Target: small ribosomal subunit protein bS20, from the PVC group of bacteria: MPHHQAQKKSLRQDAKRYERNRSAKSRVRTLEKKLRATLAKGDVEGARAQFKDVQKALDHAKSRKLLKAETVSRKKGQLAKHVNALAASSAQ
Starting template, an antibody Fv with a heavy chain (HC) and a light chain (LC), each numbered sequentially: VH: DVKLVESGGGLVKLGGSLKLSCAASGFTFSKYLMSWVRQTPEKRLELVAVIIGDEGIGYYPDTVKGRFTISRDNAQNTLYLQMSSLKSEDTALYYCARHNPSSYTAFDYWGQGTTLTVSS VL: DVVMTQTPLSLPVSLGDQASISCRSSQSLLDSNGNNLLHWYLQKPGQSPKLLIYKASNRASGVPDRFSGSGSGTDFTLKISRVEAEDLGVYFCSQGEYFPFTFGGGTKLEIK

Computed backbone of the complex, before any changes:
């Protein structure tokens, strides 16, 4: 019966891994959407804080190989440009 | 007196293009976030685009993303909306709106609007 | 997108009456600073919208004190203590916590 127990354990671990990976990808998308909303409403301080959260989530997804390094770099660069543009704006 | 005057609306065929303008006066234009907001024939209000920064970084809802581009010329005190691939659901009265400095997600001044009609 | 639901759709009143308009959002509009990013506009017949109330309860410049806003989270109310003829038009709420910013469907205030 050891083979059946090993198969059952492998299926449970596969399900946990799938759910963890789905949650990590969803968190990146959620945080990016929140940051873009904060940028669109002109909140510089909120955008800076949320940008740190997005960077952390992107680096986590990269370390788990859920996103390629090139994708993470591109997203960070784009969002940094948006945060810097808002911070430089005279619109407060 | 704050004044926003939209222009450039008209009748355009499906898939066509049109550029709207908004002339601003009575305030330091470059210091304000600006938006385009449209009112449909059913009188619903919808955000079309927000612009931040002097370099013209725009934010768009999915309904217009990739088809519309917001831009500004701070030297001319003018806001623009370049529209392409126009659809019948783009038919609306288009307002230029200034963000309220006390709450950036509120619009404290609106122009009179310019009408876009998209026909087949 | 955040759905903004206004009630009623039409509100007939007599001059001098109190009027009350409800706005409900599909998500909380309370930001991390404790502000409710809910705004009210009046569009008078043939005119552009005009800001009345920002951040749930702050009257915009030049707005009479008979207009007041209240509520938090998902439920908000605009009250007019004594309706005057110049108050006629369509009232819109909007939210600014989530992009894209969205508007309610409007409430038409009309005199009987």
């Amino acid at each position: 019966m050891p083979h059946h127990q090993a198969q059952k354990k492998s299926l449970r671990q596969d399900a946990k891994r799938y759910e963890r990976n789905r949650s990590a990808k969803s968190r990146v998308r959620t945080l990016e959407k929140k940051l873009r909303a904060t940028l669109a409403k002109g909140d510089v301080e909120g955008a800076r804080a949320q940008f740190k959260d997005v960077q952390k989530a992107l680096d986590h997804a990269k370390s788990r190989k859920l996103l390629k390094a090139e994708t993470v770099s591109r997203k960070k660069g784009q969002l940094a440009k948006h945060v810097n543009a808002l911070a430089a704006s005279s619109a407060q | 007196d704050v004044k926003l005057v939209e222009s450039g609306g008209g009748l355009v065929k499906l898939g066509g293009s049109l550029k709207l303008s908004c002339a601003a006066s009575g305030f330091t234009f470059s210091k304000y976030l600006m938006s385009w907001v449209r009112q449909t024939p059913e009188k619903r209000l919808e955000l079309v685009a927000v612009i931040i920064g002097d370099e013209g970084i725009g934010y768009y809802p999915d309904t217009v993303k990739g088809r519309f581009t917001i831009s500004r010329d701070n030297a001319q005190n003018t806001l623009y909306l370049q529209m392409s691939s126009l659809k019948s659901e783009d038919t609306a009265l288009y307002y230029c709106a200034r963000h309220n400095p006390s709450s950036y997600t509120a619009f404290d001044y609106w122009g009179q609007g310019t009408t876009l009609t998209v026909s087949s | 997108d955040v759905v903004m639901t206004q009630t009623p759709l039409s509100l007939p009143v007599s001059l001098g009456d109190q009027a009350s308009i409800s706005c409900r959002s599909s998500q909380s509009l309370l930001d991390s600073n404790g502000n409710n990013l809910l705004h009210w506009y009046l569009q008078k017949p043939g005119q552009s919208p005009k800001l009345l109330i920002y951040k749930a309860s702050n009257r915009a410049s030049g707005v009479p004190d008979r207009f007041s806003g209240s509520g938090s989270g998902t439920d908000f109310t605009l009250k007019i203590s004594r309706v005057e003829a110049e108050d006629l038009g369509v009232y819109f709420c909007s939210q600014g916590e989530y992009f894209p910013f969205t508007f309610g469907g409007g409430t038409k205030l009309e005199i009987k």

Every structure and every verdict on binding below was computed from predicted models; nothing was measured.

### Variant 1: HC Asp54→Ser / HC Ala106→Tyr

After HC Asp54→Ser / HC Ala106→Tyr, the predicted affinity for the target was lower, so the template stayed as it was. Asp54 sat in CDR-H2 and Ala106 in CDR-H3, and neither had a lasting contact with the target. The variant's own pose was too uncertain to read, so the contacts did not explain the drop. The two swaps could not be separated.

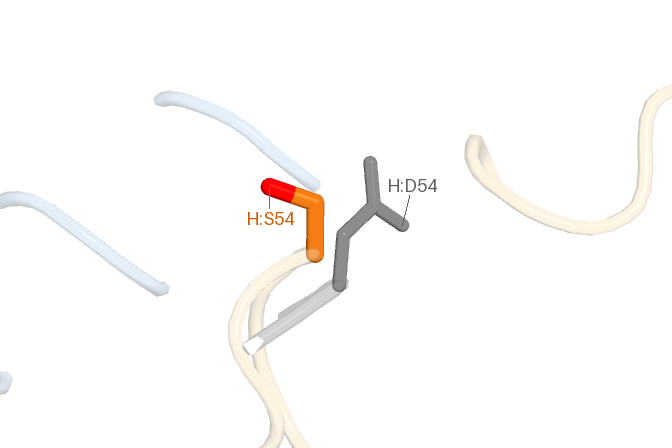
Close-up of HC Asp54→Ser, with the old side chain in gray and the new one in orange; no target residue was close enough to be drawn in blue. Dashes in these pictures mark polar contacts in a single prediction; the text follows the consensus of the predictions, so the two can differ.

### Variant 2: HC Leu33→His / HC Tyr59→Arg

HC Leu33→His / HC Tyr59→Arg seemed, by prediction, to hurt binding, and the template was kept. In CDR-H2, Tyr59 had lain against target Leu39 and Ala40 and hydrogen-bonded to target His82. Leu33, in CDR-H1, only brushed target Gly42 and Ser89. The new contacts could not be placed reliably. One plausible reason is that Arg put a charge where an aromatic ring had met nonpolar side chains, though the His swap may have contributed.

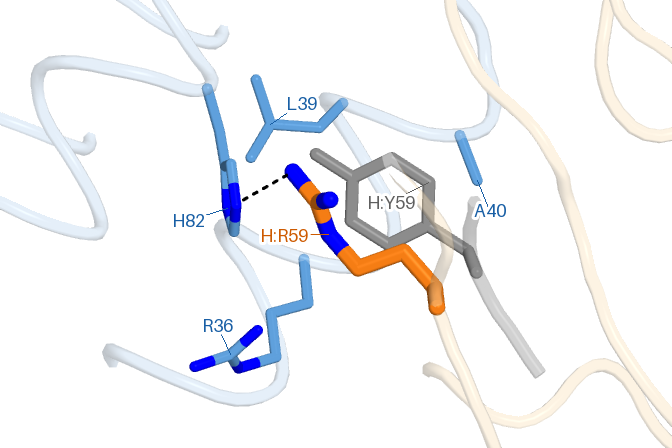
Close-up of HC Tyr59→Arg, with target Arg36, Leu39, Ala40 and His82.

### Variant 3: HC Tyr32→His / LC Glu97→Gly

Two changes were made to the binder: HC Tyr32→His / LC Glu97→Gly. The expected outcome for binding was a decline, and the template did not change. LC Glu97, in CDR-L3, had formed a salt bridge with target Lys41, while HC Tyr32, in CDR-H1, had no stable target contact. Gly has no side chain to carry a charge, so losing that salt bridge probably mattered. The model gave no dependable pose to confirm it, and the paired swap left the cause open.

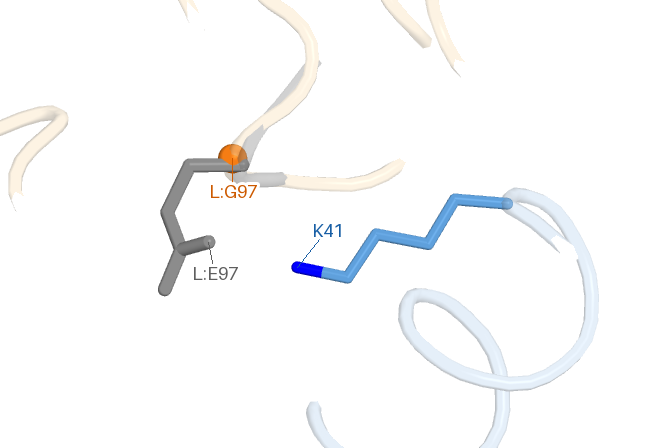
Close-up of LC Glu97→Gly, the variant laid onto the earlier design's pose, with target Lys41.

### Variant 4: HC His99→Leu / LC Phe99→His

With the HC His99→Leu / LC Phe99→His variant, the binder was predicted to hold the target more loosely, so it was not adopted. LC Phe99, in CDR-L3, had packed against target Ala37 and Ala40. HC His99, in CDR-H3, had touched nothing consistently. The likelier loss was on the light chain, where His is more polar than Phe and suits two alanines less well. That remained an inference, since the new pose was unclear and the swaps came together.

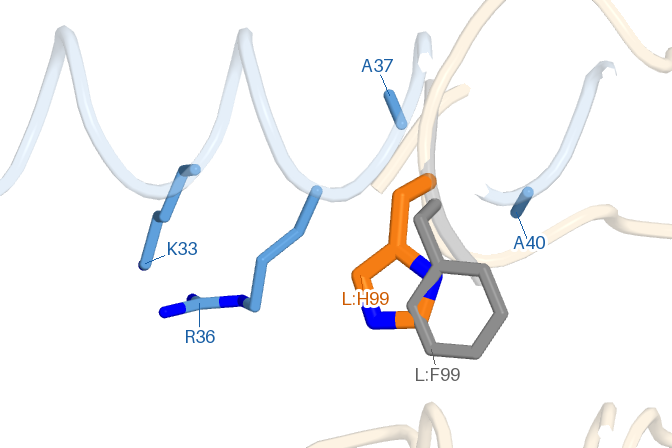
Close-up of LC Phe99→His, with target Lys33, Arg36, Ala37 and Ala40.

### Variant 5: LC Phe101→Tyr

Relative to the template, LC Phe101→Tyr was predicted to disfavor complex formation with the target, and the template stood. Phe101, in CDR-L3, had rested on target Ala40 and Lys41. Tyr keeps the ring but adds a polar hydroxyl, which may have been unwelcome in this contact. This was a lone swap, so the predicted decline belonged to it, although the variant's pose was too unsure to show how it arose.

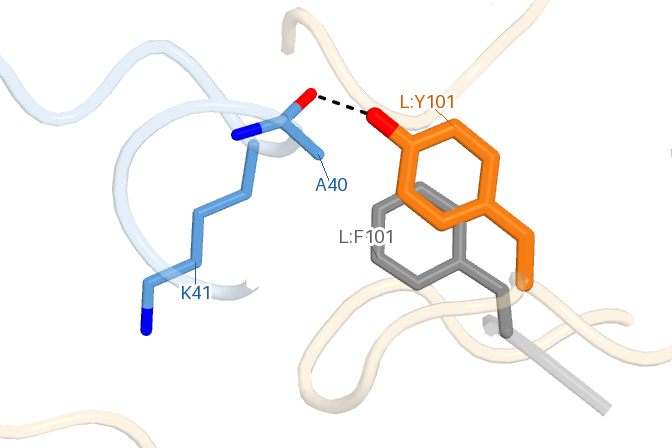
Close-up of LC Phe101→Tyr, with target Ala40 and Lys41.

### Variant 6: HC Tyr59→Trp / LC Phe101→Leu

After HC Tyr59→Trp / LC Phe101→Leu, the modelled affinity for the target was lower, and the template was retained. HC Tyr59 had covered target Leu39 and Ala40 and hydrogen-bonded to target His82; LC Phe101 had packed on target Ala40 and Lys41. Trp is bulkier than Tyr and lacks its hydroxyl, while Leu has no aromatic ring, so either swap could have cost contact. No trustworthy pose was available to tell them apart.

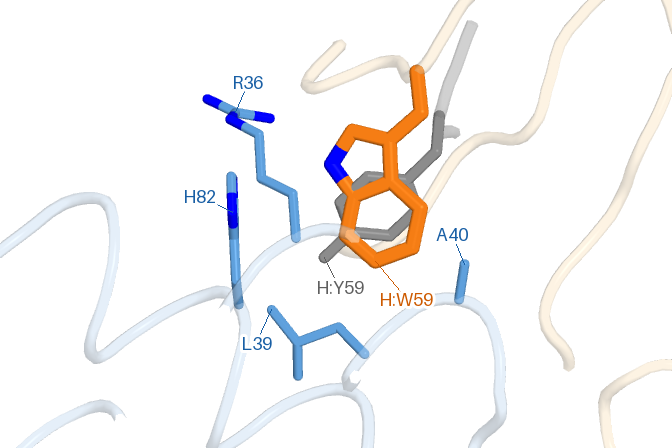
Close-up of HC Tyr59→Trp, with target Arg36, Leu39, Ala40 and His82.

### Variant 7: HC Gly53→Ser / HC Ile57→Arg

HC Gly53→Ser / HC Ile57→Arg seemed likely to hurt binding, according to the prediction, and was set aside. Both residues sat in CDR-H2. Ile57 had packed against target Lys81 and His82, whereas Gly53 only grazed target Ala85 and Ser89. Arg probably brought a positive charge toward the like-charged Lys81. The pose was not reliable enough to check this, and a share of the effect could have come from Ser53.

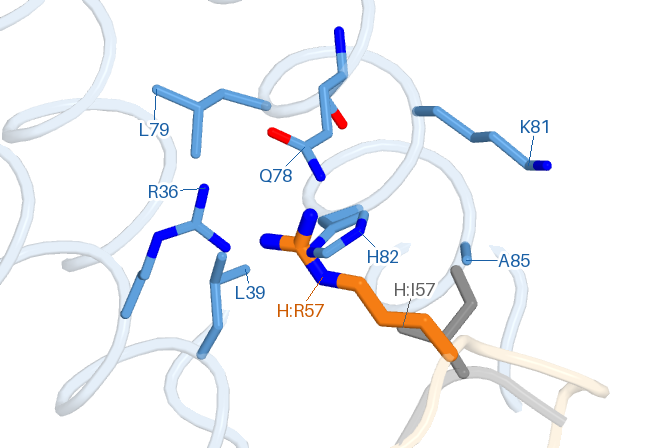
Close-up of HC Ile57→Arg, the variant laid onto the earlier design's pose, with target Arg36, Leu39, Gln78, Leu79, Lys81, His82 and Ala85.

### Variant 8: HC His99→Lys / LC Ala60→Phe

Two changes were made to the binder: HC His99→Lys / LC Ala60→Phe. The predicted outcome for binding was a large improvement, and this variant became the template. HC Lys99, in CDR-H3, now packed against target Lys41, where His99 had made no steady contact. HC Ile52 also gained packing on target Leu39. LC residue 60, in CDR-L2, lacked a firm target contact before and after. Lys is longer than His, which may have helped it reach the target, but the pair was never split, so neither swap could claim the gain.

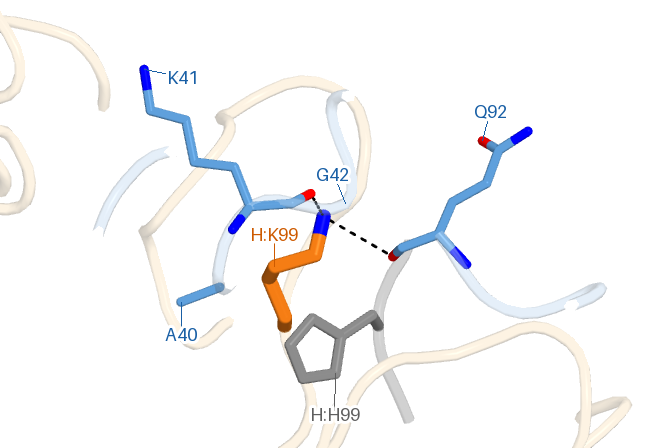
Close-up of HC His99→Lys, with target Ala40, Lys41, Gly42 and Gln92.

### Variant 9: HC Lys31→Phe / HC Tyr104→Glu

With the HC Lys31→Phe / HC Tyr104→Glu variant, the binder was predicted to hold the target far more loosely, so the template was unchanged. The backbone of Lys31, in CDR-H1, had hydrogen-bonded to the backbone of target Gln92; Phe31 packed on Gln92 instead. In CDR-H3, Tyr104 had lightly touched target Lys41, and Glu104 packed on target Gly42. HC Leu33 even gained target Leu86. These contacts did not account for so large a drop, and the swaps were not tested singly.

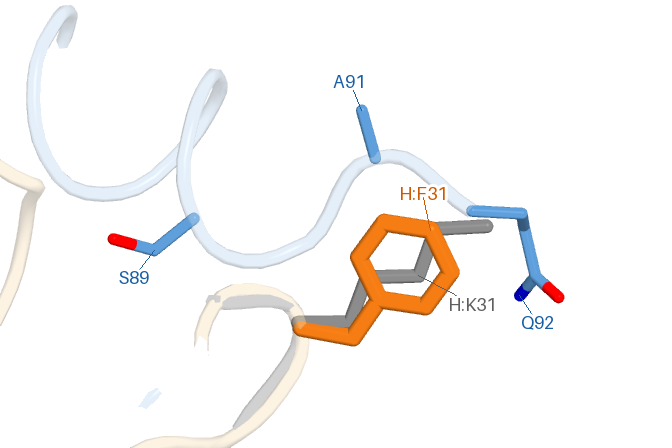
Close-up of HC Lys31→Phe, the old binder laid onto the new pose, with target Ser89, Ala91 and Gln92.

### Variant 10: HC Asp54→Glu

Relative to the template, HC Asp54→Glu was predicted to leave complex formation with the target about unaffected, and it was not carried forward. In CDR-H2, Asp54 had just skimmed target Ser89, and Glu54 did the same. Glu keeps the negative charge and is only slightly longer, which fits the lack of change.

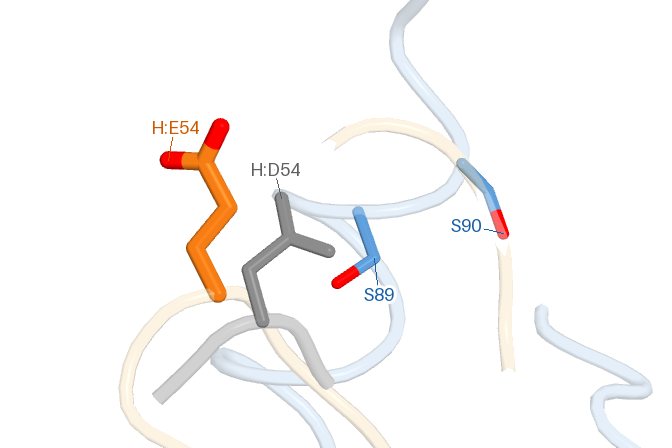
Close-up of HC Asp54→Glu, with target Ser89 and Ser90.

### Variant 11: HC Val50→His

After HC Val50→His, the predicted affinity for the target was higher, and the variant became the new template. Val50, in CDR-H2, had packed on target Ala40. His50 kept that packing, and its side chain added a hydrogen bond to the backbone of Ala40. Val has no polar group in its side chain, so the extra bond was a likely reason for the gain, which belonged to this swap alone.

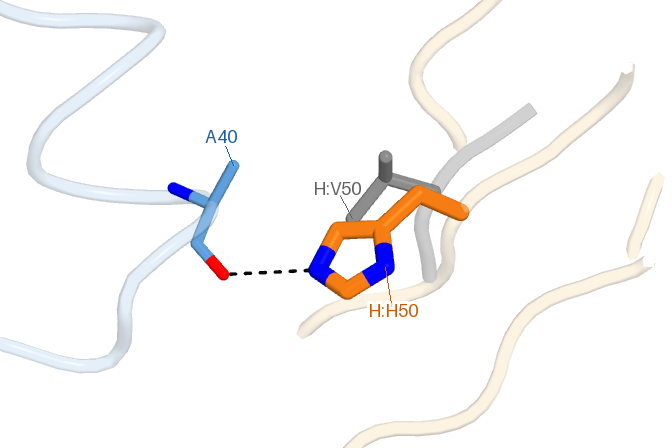
Close-up of HC Val50→His, with target Ala40.

### Variant 12: HC Ser102→Asp

HC Ser102→Asp seemed, in the prediction, to hurt binding, and the template was kept. Residue 102, in CDR-H3, had no lasting target contact as Ser or as Asp. Elsewhere, HC Ile52 gained packing on target Leu86, which would not suggest a loss. The contacts therefore left the decline unexplained.

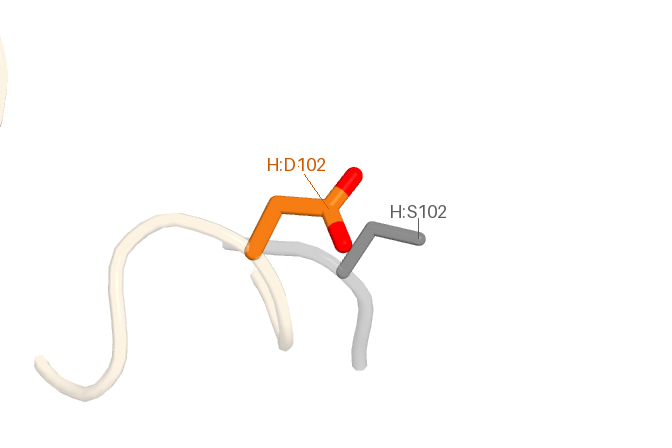
Close-up of HC Ser102→Asp; no target residue was close enough to be drawn.

### Variant 13: LC Phe101→Leu

One change was made to the binder: LC Phe101→Leu. The predicted outcome for binding was a steep decline, so the template stayed. In this template Phe101 had packed on target Ala40, and Leu101 held no steady contact. On the heavy chain, the Lys31 backbone bond to target Gln92 and Leu33's packing on target Ala91 and Gln92 also vanished, while Tyr104 gained target Gly42. Leu is smaller than Phe and lacks its ring, which probably explained the lost packing.

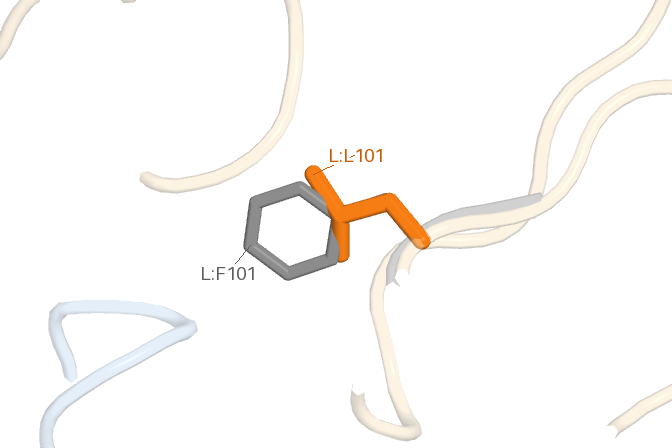
Close-up of LC Phe101→Leu, the old binder laid onto the new pose; no target residue was close enough to be drawn.

### Variant 14: HC Asp54→Ser / HC Lys99→Phe

With the HC Asp54→Ser / HC Lys99→Phe variant, the binder was predicted to hold the target more tightly, and it was adopted as the template. Asp54 had hydrogen-bonded to and packed on target Ser89; Ser54 barely reached it. The Lys99 side chain had hydrogen-bonded to the backbones of target Lys41 and Gln92, while Phe99 packed on Lys41. The Lys31 backbone bond and the Leu33 contacts with target Ala91 and Gln92 were lost. In return, HC Pro101 gained target Gly42 and LC Phe101 gained Lys41. Perhaps the added aromatic packing outweighed the lost bonds, but the swaps were not separated.

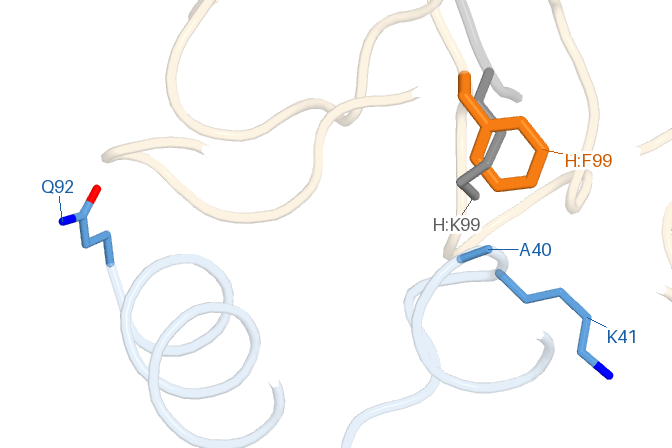
Close-up of HC Lys99→Phe, with target Ala40, Lys41 and Gln92.

### Variant 15: HC Ile52→Asn / HC Pro101→Asp

Relative to the template, HC Ile52→Asn / HC Pro101→Asp was predicted to disfavor complex formation with the target, and the template held. In CDR-H2, Ile52 had packed on target Leu39 and Leu86; Asn52 made only faint contact there. In CDR-H3, Pro101 had packed on target Gly42, and Asp101 just touched target Lys41. HC Ile57 and Tyr59 lost contacts too, and HC Lys65 came near the like-charged target Arg36. Polar Asn probably suited the two leucines poorly, though Asp101 may have shared the blame.

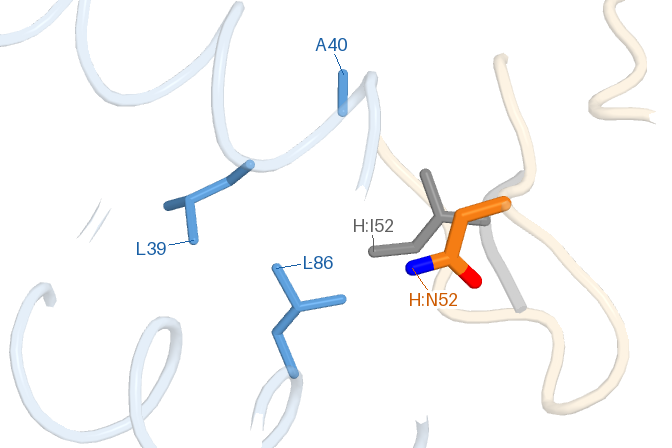
Close-up of HC Ile52→Asn, the old binder laid onto the new pose, with target Leu39, Ala40 and Leu86.

### Variant 16: HC Tyr59→Gly

After HC Tyr59→Gly, the predicted affinity for the target was much lower, and the template was not replaced. Tyr59 had packed on target Arg36, Leu39, Ala40 and His82 and hydrogen-bonded to His82. Gly59 kept none of this. With no side chain, Gly could not replace either the packing or the bond, and as a lone swap it carried the whole predicted loss.

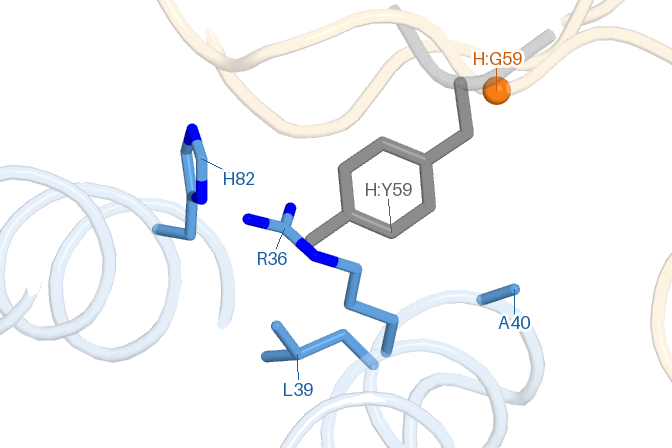
Close-up of HC Tyr59→Gly, with target Arg36, Leu39, Ala40 and His82.

### What this target wants from a binder

The best design overall was variant 14, predicted to bind far better than the start. It carried HC Val50→His, HC Asp54→Ser, HC His99→Phe and LC Ala60→Phe: VH: DVKLVESGGGLVKLGGSLKLSCAASGFTFSKYLMSWVRQTPEKRLELVAHIIGSEGIGYYPDTVKGRFTISRDNAQNTLYLQMSSLKSEDTALYYCARFNPSSYTAFDYWGQGTTLTVSS VL: DVVMTQTPLSLPVSLGDQASISCRSSQSLLDSNGNNLLHWYLQKPGQSPKLLIYKASNRFSGVPDRFSGSGSGTDFTLKISRVEAEDLGVYFCSQGEYFPFTFGGGTKLEIK

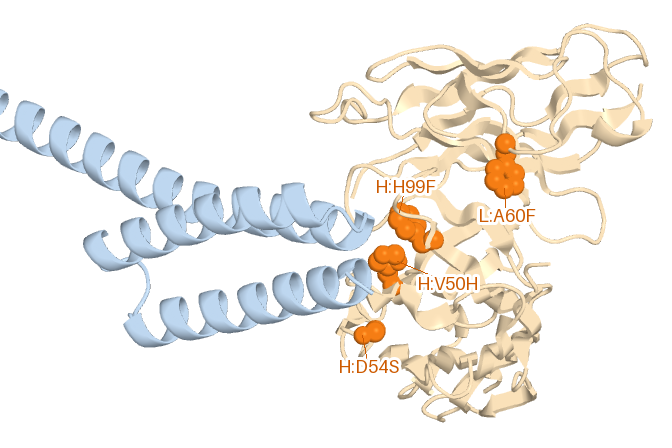
The whole final complex, with the target in pale blue, the binder in pale orange and the side chains that differ from the start as orange spheres.

The predictions favored aromatic residues around target Ala40. HC Tyr59 combined broad packing with a hydrogen bond to target His82, and Gly there was costly by itself. LC Phe101 was best left as Phe, since Tyr and Leu each lost ground alone. LC Phe99 also appeared to suit target Ala37 and Ala40, though its only replacement, His, came with another swap.

HC residue 50 favored His, which could both pack on and hydrogen-bond to Ala40. Nonpolar Ile seemed to fit HC position 52, against target Leu39 and Leu86, and HC position 57, near target Lys81 and His82; both lessons rested on paired swaps. Near target Lys41, LC Glu97 offered a matching negative charge and HC Phe99 an aromatic surface, again with paired evidence.

HC position 54 accepted Glu, while the effect of Ser was never isolated. HC Ser102 was better kept than changed to Asp, for reasons the contacts did not show. The predictions advised against removing the central aromatic side chains or placing polar groups against the leucines. Added positive charge near target Arg36 or Lys81 also looked risky, although HC Lys99 beside Lys41 had appeared in an improved variant.